# Mutating a minibinder against a Vibrio 3'-5' exonuclease

The target is a 3'-5' exonuclease from Vibrio.

Target sequence: MKKLSTENAIIIDTETTGLGADAEIVEFTAICAHTGKVIVNELVKPTCSIPADATAIHGITDEDVKDAPDFHLVFSNHFLPLLNGRPIIIYNSDFDTRLIIQSLDKHCNAAYVQSVHDLFFKFCVPQCAMLWYAEFFGD

Starting binder: MNEQQLFKLFLQIEHLYGILADLDDDEEEDEFAKQLSPELREIFELLKGMSDEEIEEFMEDVMDEYEEAVERKEEDQ

Structure prediction before any mutation:
Amino acid sequence: MKKLSTENAIIIDTETTGLGADAEIVEFTAICAHTGKVIVNELVKPTCSIPADATAIHGITDEDVKDAPDFHLVFSNHFLPLLNGRPIIIYNSDFDTRLIIQSLDKHCNAAYVQSVHDLFFKFCVPQCAMLWYAEFFGD
Amino acid sequence: MNEQQLFKLFLQIEHLYGILADLDDDEEEDEFAKQLSPELREIFELLKGMSDEEIEEFMEDVMDEYEEAVERKEEDQ
Repeated sequence: MKKLSTENAIIIDTETTGLGADAEIVEFTAICAHTGKVIVNELVKPTCSIPADATAIHGITDEDVKDAPDFHLVFSNHFLPLLNGRPIIIYNSDFDTRLIIQSLDKHCNAAYVQSVHDLFFKFCVPQCAMLWYAEFFGD
Repeated sequence: MNEQQLFKLFLQIEHLYGILADLDDDEEEDEFAKQLSPELREIFELLKGMSDEEIEEFMEDVMDEYEEAVERKEEDQ
């Protein structure tokens, strides 16, 4: 297997309304893996209220996001520009990927959502696979 | 452009084309454009000047170029 490098990588992480099939993203963050510097940190207005137990975990309330952009705008304006030849690592790959797709589904047509799904399959590296790869083959 | 940048361009066009088709009013189009990053706004304004057939051909050309870029990368491996 090919050794993965994180020196130029971007790490994607999200906060959400919950864990289930109706959950949506409320915060999108991108970090330079090498420096730890935040590249993007955007709040997102979900289509539903943020449950109190989600707020207890991440501190984000309905009031915090009332004037925030919808996720399709955050994705288009802030995520897509990160596609610049750098590796993209999704922190909790199964969960964060699913939540990105679920959140886009609220706003975007099925063809576009499928194309975004193909993007992750083609270009993104799950964090758990990155850690396994580095530990198993790393130095 | 490498294969990642070409796929990004395809996504940008596909997204904006879908939104443009739903906006029937110049005022709605202008309000939406204001929410876009400069890069996306430039693409959106270009698409407004194209027919559906021209946009679909453009998307097809970008995808063809993507596939060629992928093939070149695989052959160089």

All structures and changes in binding described here are computed predictions, not measurements.

## Mutant 1

The starting binder, which serves as the template until a mutant improves on it, receives Q4→D, H15→N and Y66→Q. Q4 hydrogen-bonds to the target backbone at N84 and G85, H15 contacts target H72, S76 and Y112, and Y66 rests on target F123. The mutations are predicted to weaken binding greatly. No reliable pose emerges, perhaps because all three side chains lose packing surface.

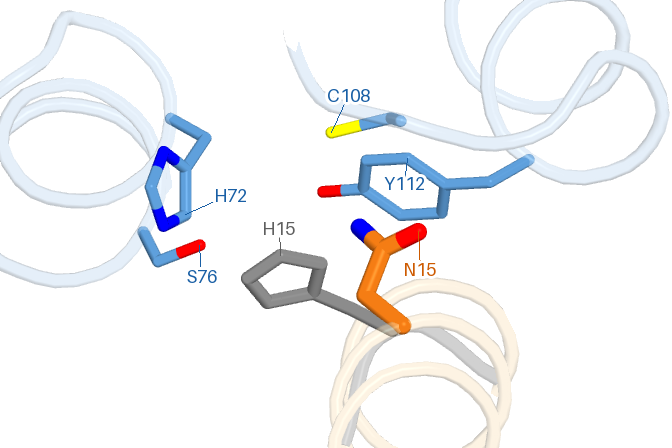
H15→N overlaid on the template's pose, with the old side chain gray, the new one orange and target H72, S76 and Y112 blue. These views use one predicted model apiece and draw its polar contacts as dashes; some don't hold up in repeat predictions, and the text doesn't count them.

## Mutant 2

Q5→E and Q12→G alter residues that graze target N84 and L80 respectively, while F7→H replaces a ring lying against target L119 and F123. The set is predicted to be severely damaging, and the binder's placement becomes uncertain. Histidine may be too polar for that patch, and glycine may loosen the binder's first helix.

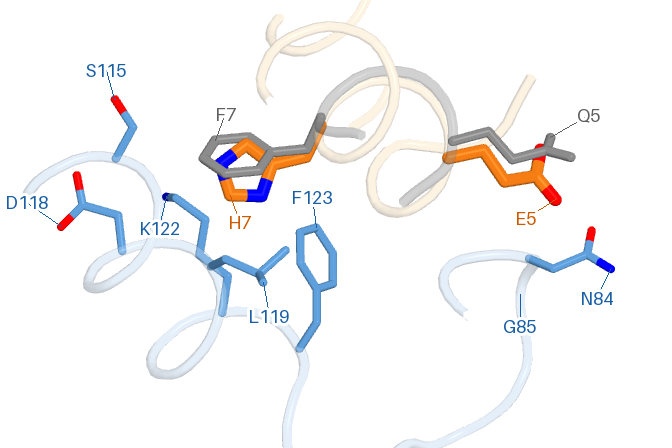
F7→H and Q5→E overlaid on the template's pose, near target N84, L119 and F123.

## Mutant 3

F7→Y adds a hydroxyl beside target L119 and F123, and H15→L removes the imidazole contacting target H72, S76 and Y112. Binding is predicted to weaken sharply. Without a dependable pose, the contacts cannot explain why.

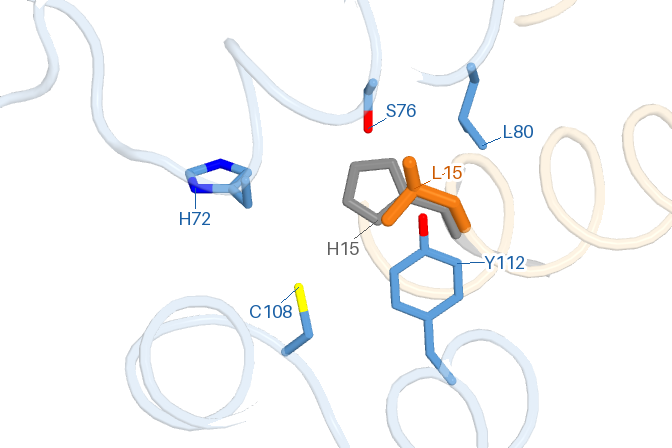
H15→L overlaid on the template's pose, near target H72, S76 and Y112.

## Mutant 4

This mutant combines F7→Y, E14→F and Q35→K. In the template, F7 meets target L119 and F123, E14 touches target Y112 and hydrogen-bonds to S115, and Q35 contacts target L73 and N77. The combination is predicted to be highly damaging. No clear docking arrangement results, and losing the polar partner of target S115 is one possible cause.

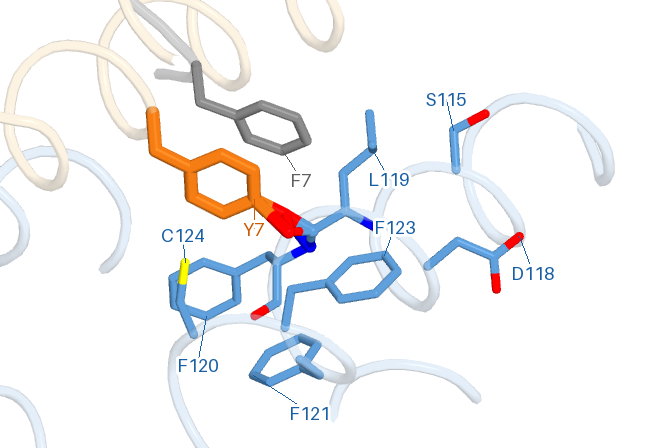
F7→Y with target S115, L119 and F123.

## Mutant 5

Q12→V changes a residue that brushes target L80, and H15→N shortens the one lying between target H72 and Y112. The pair is predicted to weaken binding drastically, leaving the pose unresolved. Asparagine may cover the target's rings poorly, and neither new residue favors a helix.

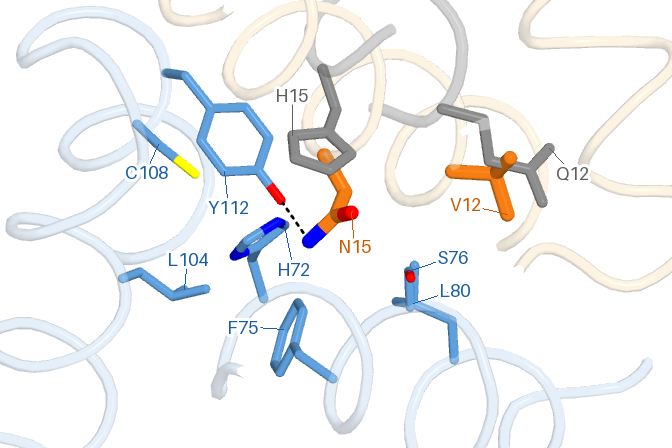
H15→N and Q12→V with target H72, L80 and Y112.

## Mutant 6

F7→Y, beside target L119 and F123, comes with L11→H. Binder L11 nestles among target Y112, S115, V116 and L119. A large loss of binding is predicted. The new contacts are uncertain, but burying polar histidine in this mostly hydrophobic site is probably costly.

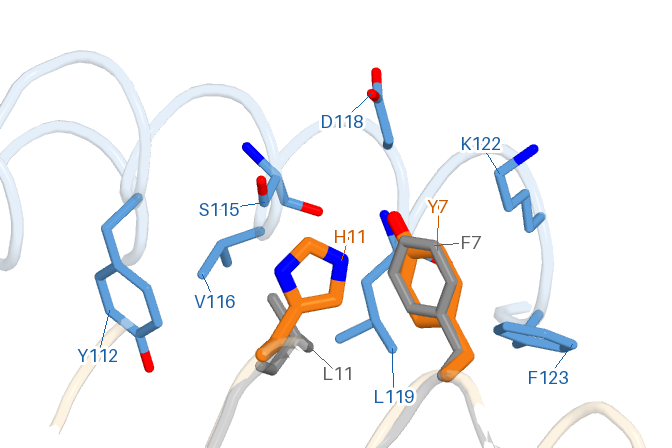
L11→H and F7→Y overlaid on the template's pose, near target Y112, V116, L119 and F123.

## Mutant 7

F7→Y and L11→V change the same two residues, which share target L119. The mutations are predicted to be very damaging, and no trustworthy pose is found. Valine is hydrophobic but may be too short to fill leucine's place, though its effect is not isolated.

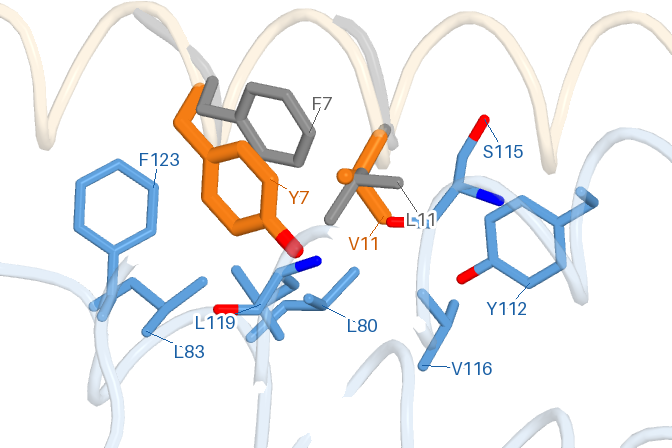
F7→Y and L11→V overlaid on the template's pose, near target V116, L119 and F123.

## Mutant 8

E3→D shortens a side chain touching target F123, and F32→Y extends a ring in the binder's second helix that leans on target L73. Together they are predicted to strengthen binding greatly, and this mutant becomes the template.

Both contacts persist, and Y32 adds a hydrogen bond to target H72. Elsewhere, binder Y66 reaches target K122, while binder H15 loses its bond to target S76. The new hydroxyl plausibly anchors the second helix, although D3 may also contribute.

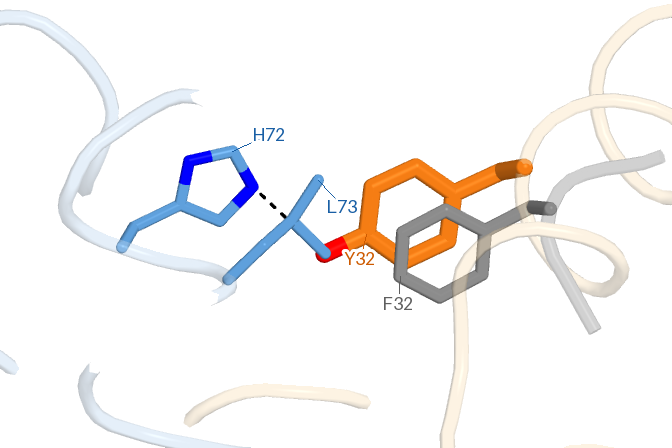
F32→Y with target H72 and L73.

## Mutant 9

E14→M and H15→G replace two neighbors of target Y112, which also contact target S115 and H72 respectively. The pair is predicted to weaken binding. M14 lies against target A111 and Y112 without bonding to S115, and G15 hardly reaches the target. Binder I19 now meets target H72, apparently too little compensation for the lost bond and bulk.

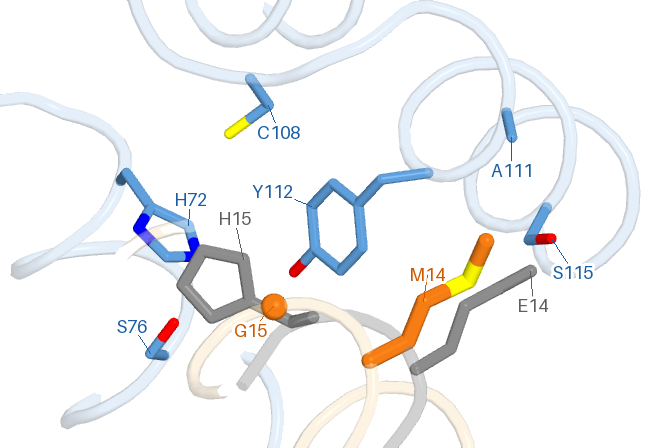
E14→M and H15→G with target H72, A111, Y112 and S115.

## Mutant 10

L11→V trims the leucine surrounded by target L80, Y112, S115, V116 and L119, and E14→F replaces the hydrogen-bond partner of target S115. Severe damage to binding is predicted, with no well-defined pose. An underfilled hydrophobic site and a missing polar contact could both contribute.

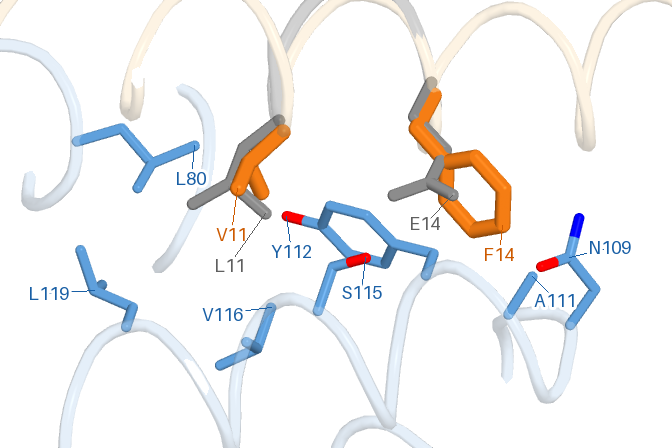
L11→V and E14→F overlaid on the template's pose, near target Y112, S115 and L119.

## Mutant 11

Here Q4→D accompanies F10→L. Q4 sits against target L83, G85 and F123 and hydrogen-bonds to the backbone of the target's N84–R86 loop, whereas F10 only skims target S115. The mutations are predicted to weaken binding markedly. The placement is unreliable, but a short, charged aspartate seems ill suited to backbone carbonyls and nonpolar neighbors.

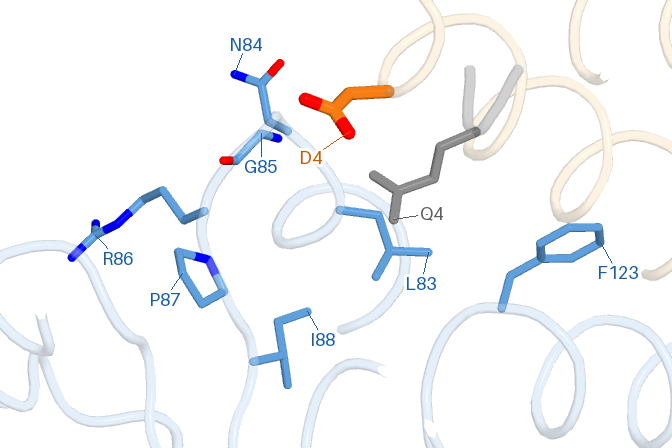
Q4→D with target L83, N84, G85, R86 and F123.

## Mutant 12

L36→A shrinks a binder loop residue in light contact with target L73 and N77, and Y66→F removes the hydroxyl from a ring against target K122 and F123. This is predicted to be strongly damaging. F66 keeps both neighbors, but the hydrogen bond to target H72 passes from binder Y32 to H15. L36 may help position the second helix, though these modest contact changes hardly explain so large a loss.

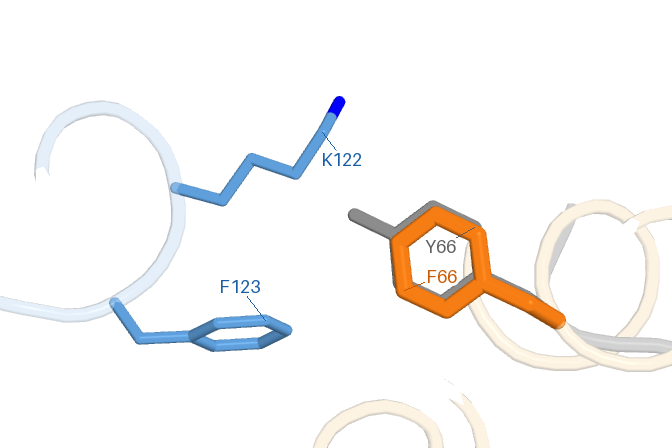
Y66→F with target K122 and F123.

## Mutant 13

N2→K changes a residue on the fringe of target N84 and G85, while Q4→G removes the side chain spanning that loop and target F123. Binding is predicted to weaken steeply, and the pose is in doubt. Glycine probably leaves a gap and may fray the start of the helix.

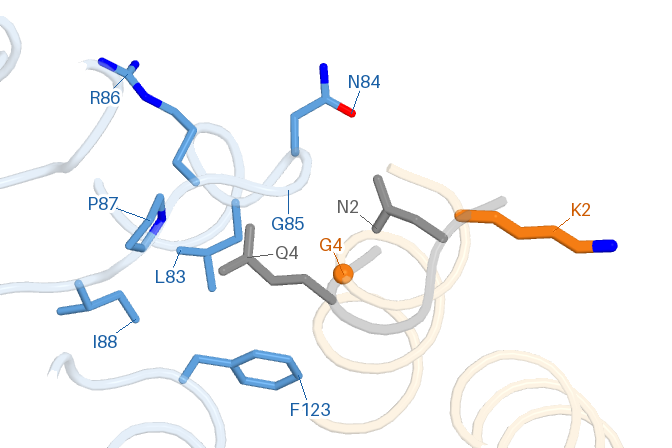
Q4→G and N2→K overlaid on the template's pose, near target N84, G85 and F123.

## Mutant 14

The mutations are Q35→Y and L40→D. Q35 touches target L73 and bonds through its own backbone to target N77, while L40 covers target S76 and N77. The pair is predicted to be deeply damaging. No convincing complex forms in the model, possibly because aspartate puts a charge where leucine provides packing.

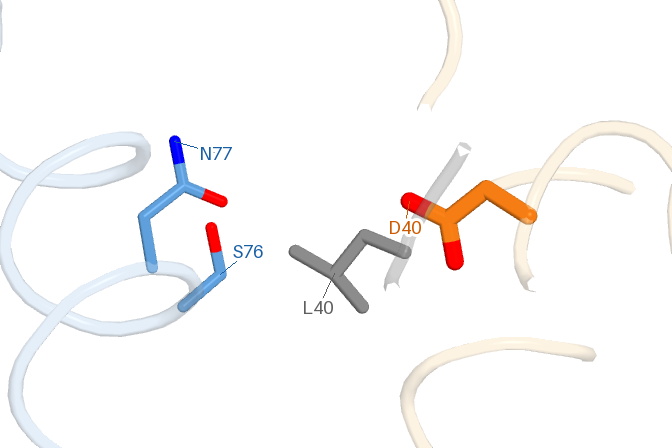
L40→D with target S76 and N77.

## Mutant 15

Q4→M, F7→Y and E14→Q all lie in the binder's first helix. Q4 bonds to the target's N84–R86 backbone, F7 contacts target D118, L119, K122 and F123, and E14 meets target Y112 and S115. The trio is predicted to be advantageous and is carried into the template.

M4 trades the hydrogen bonds for packing against target L83, N84, G85 and F123. Y7 bonds to the backbone of target S115, Q14 preserves glutamate's contacts, and binder Y66 gains a bond to target K122. No single mutation can take the credit, but the earlier losses with F7→Y probably reflect its companion mutations or the older template.

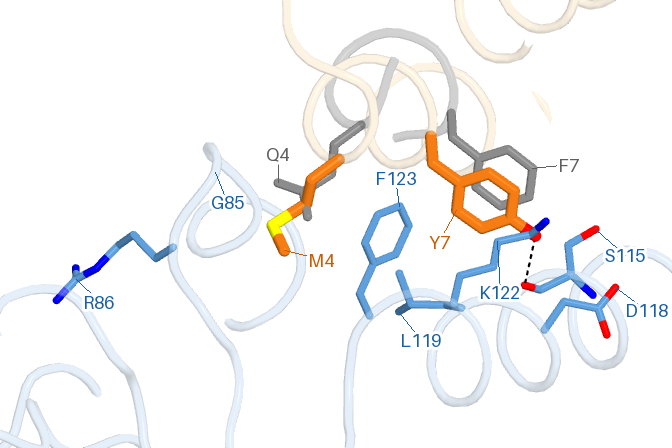
Q4→M and F7→Y with target G85, S115, L119 and F123.

## Mutant 16

K8→V replaces a lysine lying on target L80 and L83, and H15→L replaces the histidine against target H72 and Y112. These mutations are predicted to strengthen binding, and both join the template.

The new side chains keep the same partners, which may prefer nonpolar neighbors. Binder Q12 now touches target L80 and bonds to the backbone of S76, while binder L40 and Y66 lose contact with target N77 and F123 respectively. The contrast with mutant 3 suggests that Y7 and L15 depend on their surroundings.

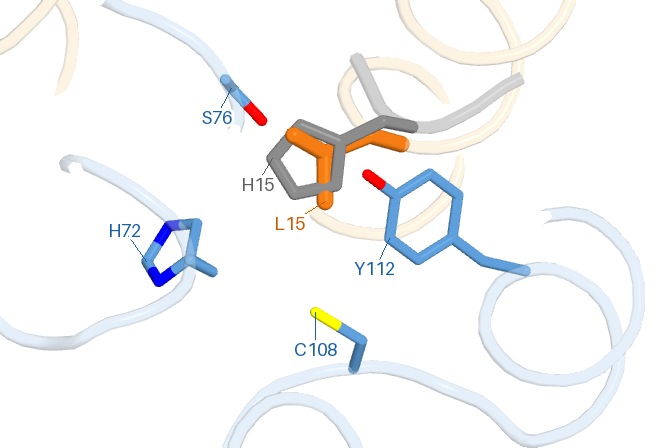
H15→L with target H72, S76 and Y112.

## Mutant 17

Q5→F changes a hydrogen-bond partner of target N84, and Y32→E replaces the ring that rests on target L73 and bonds to H72. The predicted effect is damaging. F5 touches target N84 without bonding, E32 makes no lasting target contact, and binder Y66 loses its bond to target K122. Losing the tyrosine anchor is a likely contributor.

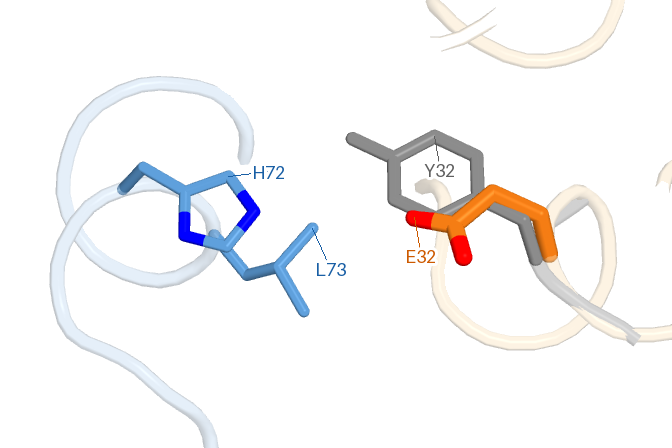
Y32→E with target H72 and L73.

## Mutant 18

Y7→K is paired with L36→M. Y7 bonds to the backbone of target S115 and lies against L119, K122 and F123, while L36 grazes target L73 and N77. The pair is predicted to weaken binding substantially. K7 retains only target L119 and F123, M36 stays peripheral, and binder D3, Q12 and Y66 all lose packing. A flexible, charged lysine probably cannot stand in for the ring.

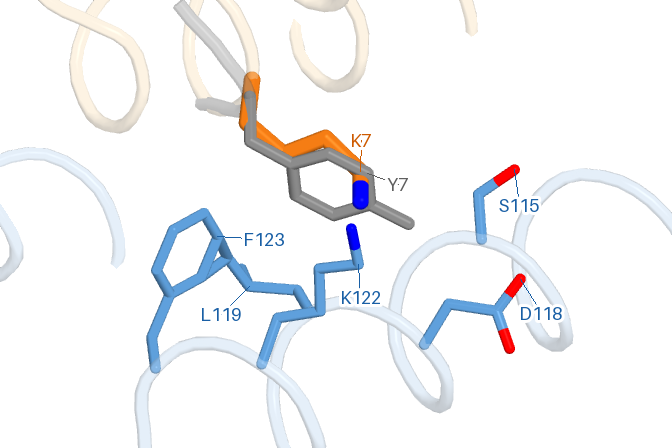
Y7→K with target S115, L119, K122 and F123.

## The best design

Mutant 16 is the best overall and is predicted to bind far more strongly than the starting binder, with a confidently modelled interface. It carries E3→D, Q4→M, F7→Y, K8→V, E14→Q, H15→L and F32→Y.

Final binder: MNDMQLYVLFLQIQLLYGILADLDDDEEEDEYAKQLSPELREIFELLKGMSDEEIEEFMEDVMDEYEEAVERKEEDQ

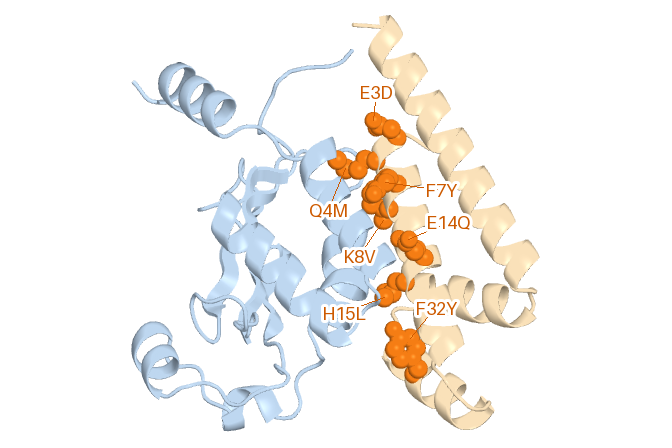
The final complex, with the target pale blue, the binder pale orange and side chains that differ from the start as orange spheres.

## What this target wants from a binder

The predictions favor a first helix with a largely hydrophobic face against target L80, L83, Y112, L119 and F123. On the binder, that means a long, uncharged residue at 4, tyrosine or phenylalanine at 7, leucine at 11, and nonpolar packing from V8 and L15. Around this face, binder Q5, Q12 and Q14 hydrogen-bond to target N84, S76 and S115 respectively.

Beyond that helix, the favored design has tyrosines at 32 and 66 bonding to target H72 and K122. The backbone of binder Q35 and S37 holds target N77, and binder L40 covers target S76.

The predictions disfavor short side chains at binder positions 4, 11 and 15, histidine at 7 or 11, nonpolar residues at 14, and charge at 7, 32 or 40. Every mutant changes several residues, so these preferences are inferred from combinations.